Client: The target is a peptidylprolyl isomerase from Sarcopterygii.

Target sequence: MGVEVETISPGDGRTFPKKGQTCVVHYTGMLQNGKKFDSSRDRNKPFRFKTGRQEVIKGFEEGTAQMSLGQRAKLTCTPDVAYGATGHPGVIPPNATLIFDVELLRLE

Starting nanobody: QLQLVESGGGLVQAGGSMRLSCAASGSVSYNVVGWHRQAPGKQRELVAAIYLENIYYDDSVKGRFTISRDNTKNTVYLQMNSLKVEDTAVYYCAREHILLPADKYWGQGTQVTVSS

This is the structural model for those sequences.
């Protein structure tokens, strides 16, 4: 399946991540039952990754690439674009659908 | 550049105890830190992991091993009690960010040998 993107708050609608740019985001990652497993907001430190480099899980990269500057969105990532059948023991169960609340703060 | 150094391994009699340390050159508070082990001829397997308030143990070690973290020393420990011969392996410490799975760092490993 892949990633679904649902807008929580609109962005500028015109400035989108380009391959090779650094995305600066805040995110909260949750299991499908709503249990939080990670959050940059809890760390008070925006998360940074370079798009088009496969640095992050596929659904997070693909979903963020559809967001415009300033947008906050709910990303729903099926296992095939997340951690698959393996999961991440103790944190992400096997075959888990992940939900991310992502805010695209800056592009650099 | 992050470095991980395991220590504390050695020879121990069955039923004994041993404490492994994984010292990091920088903070690992927001990382998944795991202890893995590899016995001769076997695949490396995750034994225990810690991330924030979340702790995981493999069923083979539950009740005998305890993972813990000292953030002031950037060190993760594995306390191993009631050791069995089948616990004999090289134990590796690993660190990764939950969203950056390709950026996993491994220590050099420390040998644990449990004699009957």
């Amino acid at each position: 399946m892949g990633v679904e993107v649902e807008t929580i708050s609109p962005g500028d609608g015109r400035t989108f991540p380009k391959k090779g740019q650094t995305c600066v985001v805040h995110y909260t990652g949750m299991l499908q039952n709503g249990k939080k497993f990670d959050s940059s907001r809890d760390r008070n430190k925006p998360f940074r990754f370079k798009t088009g480099r496969q640095e992050v899980i596929k659904g997070f990269e693909e979903g963020t690439a559809q967001m415009s500057l300033g947008q906050r969105a709910k990303l729903t990532c099926t296992p095939d674009v997340a951690y698959g059948a393996t999961g991440h023991p103790g944190v992400i169960p096997p075959n888990a659908t992940l939900i991310f609340d992502v805010e695209l703060l800056r592009l650099e | 550049q992050l470095q991980l150094v395991e220590s504390g391994g050695g020879l121990v009699q069955a039923g004994g105890s041993m404490r492994l340390s994984c010292a990091a050159s920088g903070s690992v508070s927001y990382n998944v830190v795991g202890w893995h082990r590899q016995a001769p001829g076997k695949q490396r397997e995750l034994v225990a992991a810690i991330y924030l308030e979340n702790i995981y143990y493999d069923d083979s070690v539950k009740g005998r091993f305890t993972i813990s973290r000292d953030n002031t020393k950037n060190t993760v420990y594995l306390q191993m009690n009631s050791l069995k011969v089948e616990d004999t392996a090289v134990y590796y410490c690993a660190r990764e960010h939950i969203l950056l799975p390709a950026d996993k760092y491994w220590g050099q490993g420390t040998q644990v040998t449990v004699s009957s």

Consultant: Every structure and outcome here is a computed prediction, not a laboratory measurement.

Client: With Y to I at position 56, in CDR2, does the binder become less sticky toward the target?

Consultant: Yes, it is predicted to be less sticky, so the starting design remains the incumbent. Binder Y56 rests against P89 in a target loop, whereas the candidate has no reliable pose. A flat ring probably suits proline better than a branched side chain does.

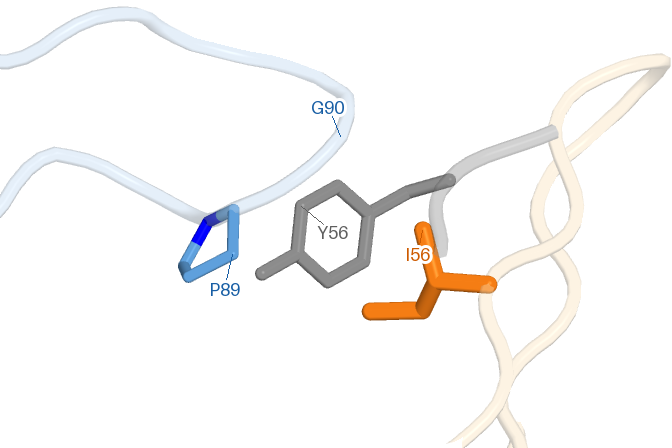
Y to I at position 56, with the old side chain gray, the new one orange, and target P89 and G90 blue. Each close-up shows one of several predicted models, with close polar atoms joined by dashes; the text goes by what most predictions agree on, which may be fewer bonds.

Client: What is your verdict on Y to R at position 30 with Y to D at position 51: a help, a hindrance, or neither?

Consultant: A predicted hindrance, and both are dropped. Y30 in CDR1 touches target R43, while Y51 in CDR2 meets target F37 and V91 and hydrogen-bonds to D38. The candidate cannot be placed with confidence. Like charges could repel at R43 or D38, but the substitutions' effects cannot be separated.

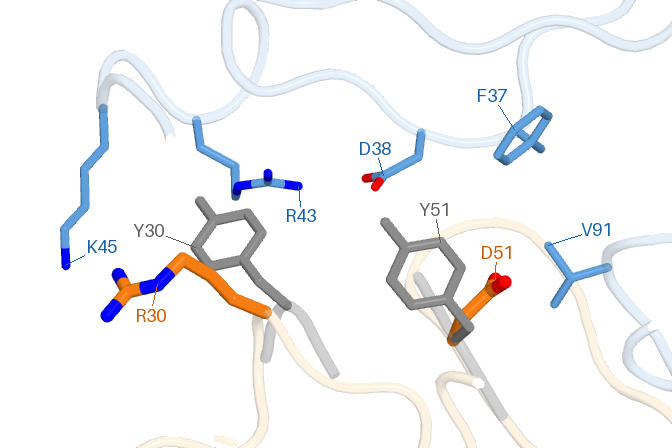
Y to R at position 30 and Y to D at position 51, laid onto the earlier pose near target F37, D38 and R43.

Client: Would L to Y at position 100, in CDR3, help or hurt the interaction?

Consultant: Neither, really, in the prediction, so leucine stays. Tyrosine keeps the contacts with target F47, E55 and V56 and adds a hydrogen bond to E55. That bond may merely replace bonds to water.

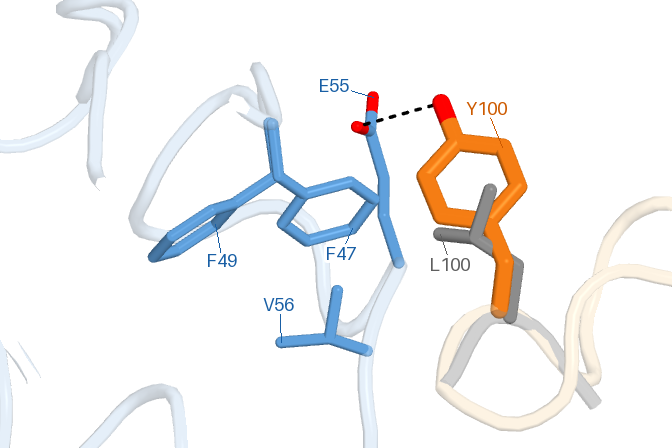
L to Y at position 100, beside target F47, E55 and V56.

Client: Is binding worse or better with P to L at position 101?

Consultant: Better, as modelled, and this candidate becomes the incumbent. In CDR3, proline touches only target I57. Leucine also reaches E55 and V56 and forms a backbone-to-backbone hydrogen bond with E55, plausibly using the amide hydrogen that proline lacks. Nearby, binder L99 gains target V56 but loses its backbone bond to I57, and binder L100 loses V56.

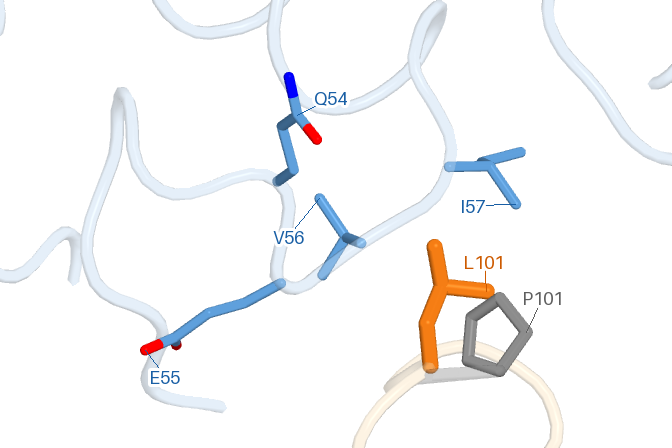
P to L at position 101, beside target E55, V56 and I57.

Client: Does Y to F at position 30 make the binder less sticky?

Consultant: No, it is predicted to be about equally sticky, and Y30 stays. Either ring lies against R43 in a target helix, which suggests that the hydroxyl adds little.

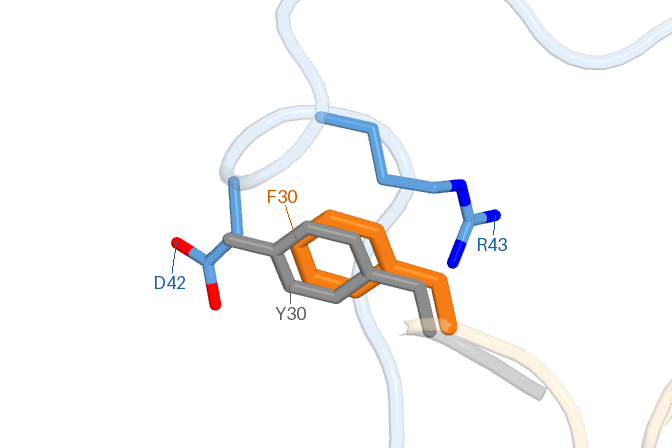
Y to F at position 30, beside target D42 and R43.

Client: Is Y to F at position 56 with L to W at position 100 a help, a hindrance, or neither?

Consultant: A large predicted hindrance, so the incumbent stands. Binder Y56 normally meets target P89, and binder L100 meets F47 and E55. The candidate has no trustworthy pose, so its contacts cannot show which substitution is responsible.

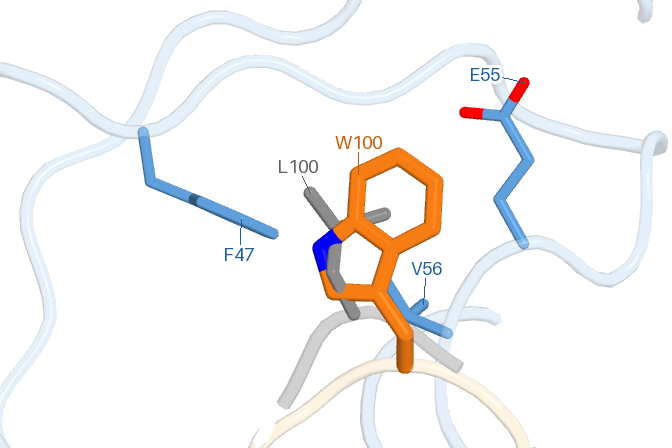
L to W at position 100, beside target F47, E55 and V56.

Client: Would Y to F at position 56 alone help or hurt?

Consultant: Neither, really. Predicted binding is about the same, and Y56 stays. Phenylalanine still covers target P89, so the ring seems sufficient. The previous loss therefore points to tryptophan at binder position 100, alone or in combination. It may be too bulky for a spot that earlier accepts tyrosine.

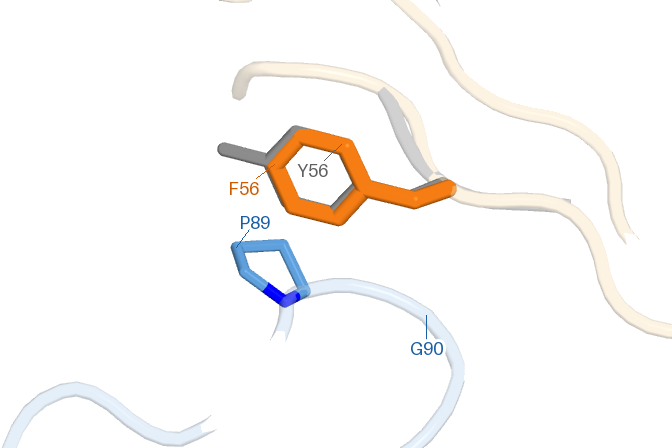
Y to F at position 56, beside target P89 and G90.

Client: Is binding worse or better with Y to F at position 51 and L to V at position 99?

Consultant: Far worse, by prediction, and neither is kept. L99 in CDR3 fills a hydrophobic pocket of target Y27, F47, V56, I57, F60 and F100. Valine may be too short for it, while F51 lacks the hydroxyl that bonds to target D38 and the F37 backbone. Either loss could matter, and no dependable pose emerges.

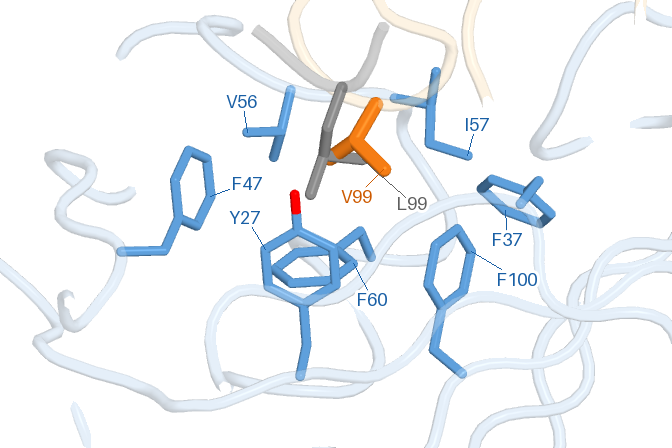
L to V at position 99, among target Y27, F47, V56, I57, F60 and F100.

Client: With A to T at position 102, does the binder become less sticky?

Consultant: No, it is predicted to become far stickier, making this the incumbent. Alanine at this CDR3 position only grazes target E55, whereas threonine settles against it. The larger side chain probably fits that loop more snugly, though this modest contact hardly explains so large a gain.

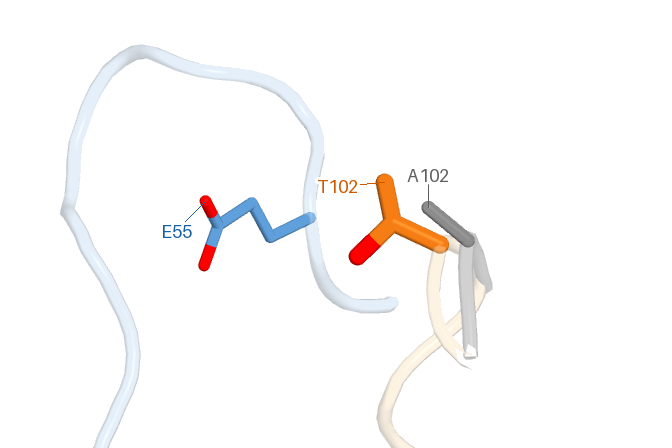
A to T at position 102, beside target E55.

Client: What is your verdict on Y to Q at position 56?

Consultant: A hindrance to predicted binding, so Y56 stays. Glutamine keeps target P89, adds G90 and hydrogen-bonds to its backbone, while binder I98 gains target I92. Those additions do not explain the loss. With isoleucine also worse and phenylalanine level, the likely preference is for an aromatic ring against the proline.

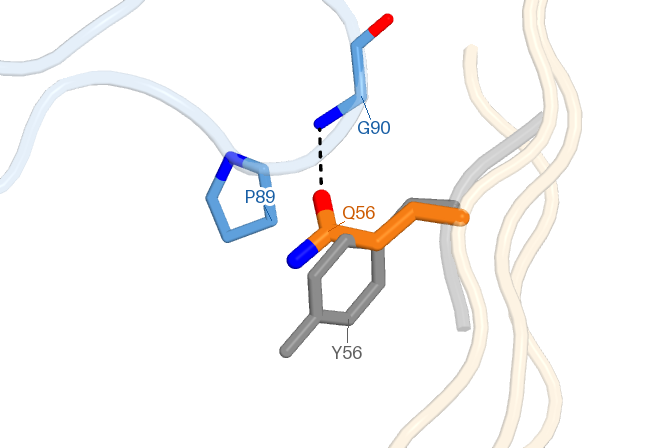
Y to Q at position 56, beside target P89 and G90.

Client: Would I to N at position 98 with L to I at position 99 help or hurt?

Consultant: Hurt, and badly, in the prediction, so both are dropped. I98 in CDR3 normally nestles among target F37, D38, Y83, H88 and V91. The pose now shifts: N98 moves to target Y27 and F47, I99 takes over much of I98's site, and binder L100 moves to target Y27 and I57. Binder Y51 also loses its packing against target F37, and binder H97 loses F47. Polar asparagine may be unwelcome in a largely hydrophobic site, but neither substitution appears alone.

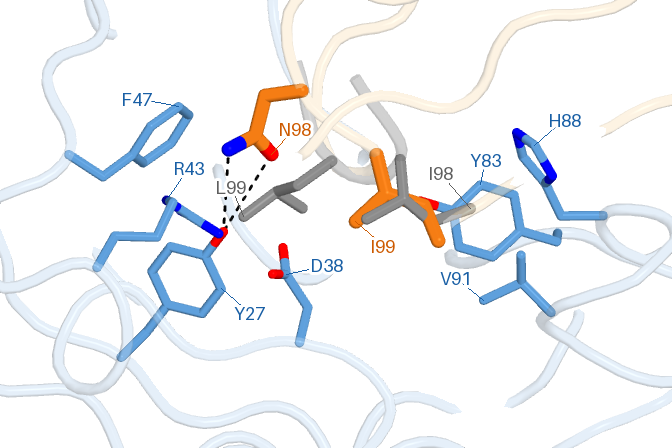
I to N at position 98 and L to I at position 99, near target Y27, F47, Y83 and H88.

Client: Is binding worse or better with L to Y at position 99?

Consultant: Far worse, as computed, and L99 stays. Leucine fits among the target's pocket residues, including F60 and F100, whereas tyrosine leaves the pose uncertain. The pocket probably cannot accommodate a larger, rigid ring with a polar tip.

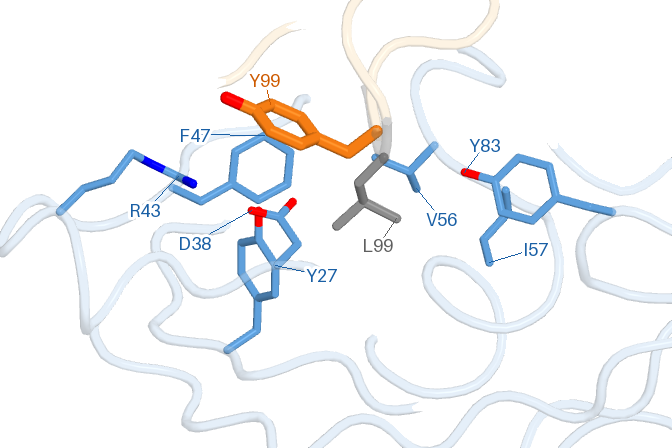
L to Y at position 99, near target Y27, F47, V56 and I57.

Client: With N to Y at position 31 and Y to K at position 51, is the binder less sticky?

Consultant: No, it is expected to be stickier, and both enter the incumbent. K51 keeps the hydrogen bond to target F37's backbone and the V91 contact, and trades packing against F37 for a salt bridge with D38. Position 31, in CDR1, has no consistent target contact before or after. Charge pairing is the plausible explanation, although no candidate isolates it.

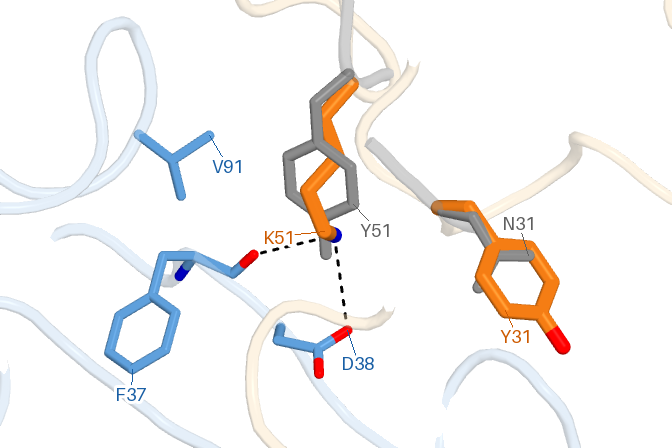
N to Y at position 31 and Y to K at position 51, with target F37, D38 and V91.

Client: Is I to N at position 98 with L to M at position 99 a help, a hindrance, or neither?

Consultant: A large predicted hindrance, so the incumbent holds. The pose slips again, with N98 moving to target F47 and M99 occupying I98's former site. Binder Y31 gains target R43 and binder L100 trades E55 for Y27 and V56, but binder K51 loses V91 and H97 loses F47. Both shifted candidates share N98, which casts suspicion on it, though both also replace L99.

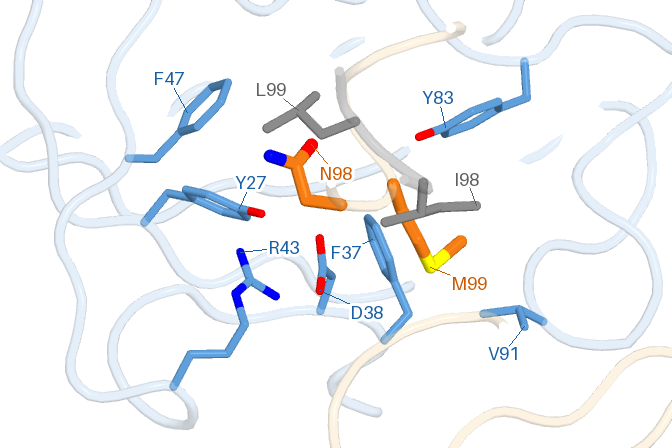
I to N at position 98 and L to M at position 99, near target F37, D38, F47 and Y83.

Client: Would L to R at position 99 with L to Y at position 100 help or hurt?

Consultant: Hurt greatly, by prediction, and neither is kept. The incumbent's leucines cover the target's pocket and neighboring E55, while the candidate finds no convincing pose. Tyrosine at position 100 is neutral in an earlier background, so the likelier cause is arginine's charge facing a hydrophobic cavity.

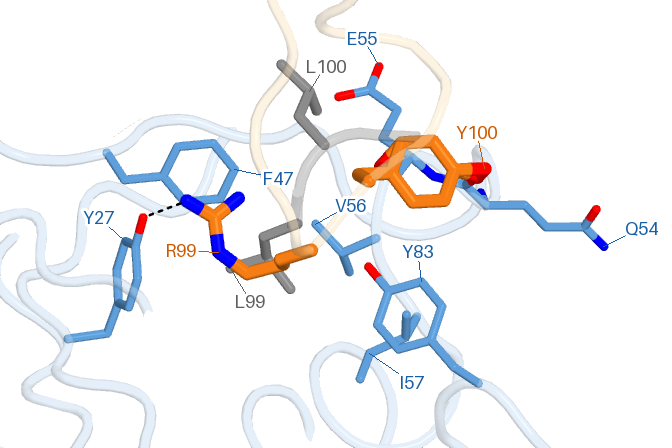
L to R at position 99 and L to Y at position 100, near target Y27, F47, E55 and I57.

Client: Is binding worse or better with V to L at position 32 and L to V at position 101?

Consultant: Far worse, as modelled, so both are dropped. L32 in CDR1 keeps target H88 and adds V91. Binder V101 retains the backbone bond to target E55 but loses the packing against E55, V56 and I57. That suggests leucine's reach matters beyond the bond, although crowding at position 32 could contribute.

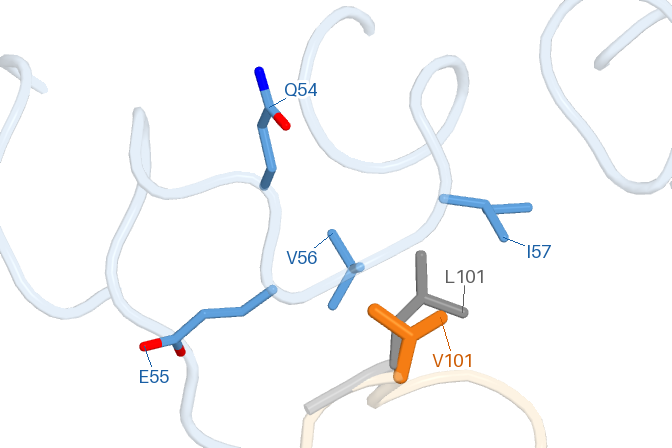
L to V at position 101, beside target E55, V56 and I57.

Client: Which design comes out best overall?

Consultant: The incumbent, carrying N to Y at position 31, Y to K at position 51, P to L at position 101 and A to T at position 102. It is predicted to bind far better than the start, with a confidently modelled interface.

Its sequence: QLQLVESGGGLVQAGGSMRLSCAASGSVSYYVVGWHRQAPGKQRELVAAIKLENIYYDDSVKGRFTISRDNTKNTVYLQMNSLKVEDTAVYYCAREHILLLTDKYWGQGTQVTVSS

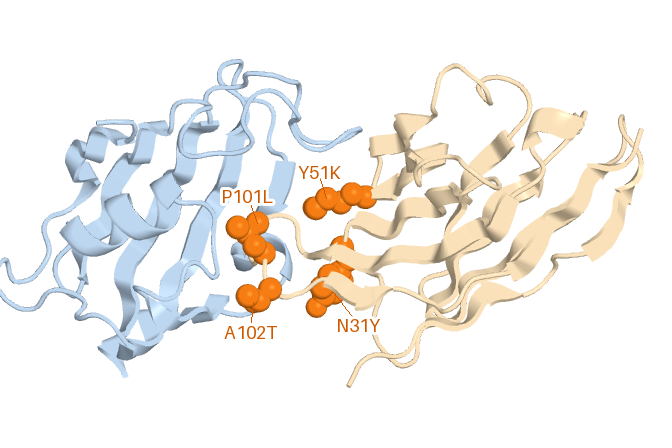
The whole final complex, with the target pale blue, the binder pale orange, and side chains that differ from the start as orange spheres.

Client: What does this target want from a binder?

Consultant: The predictions favor a hydrophobic CDR3, with I98 against target F37, H88 and V91, and L99 in the pocket lined by Y27, F60 and F100. Binder L100, L101 and T102 follow the target's E55 loop, with L101 supplying both packing and a backbone bond. Position 100 also tolerates tyrosine.

Around that core, they favor an aromatic ring at binder position 56 against target P89, and accept tyrosine or phenylalanine at 30 against R43. Lysine at 51, opposite target D38, is favored in company with Y31. Binder V32 and E96 meet target H88, L46 meets P89, and H97 meets F47, though their preferences remain unresolved.

The predictions argue against tyrosine at 99, proline at 101, and isoleucine or glutamine at 56. Paired substitutions also caution against other replacements of L99, asparagine at 98, tryptophan at 100, valine at 101, and like charges facing target D38 or R43.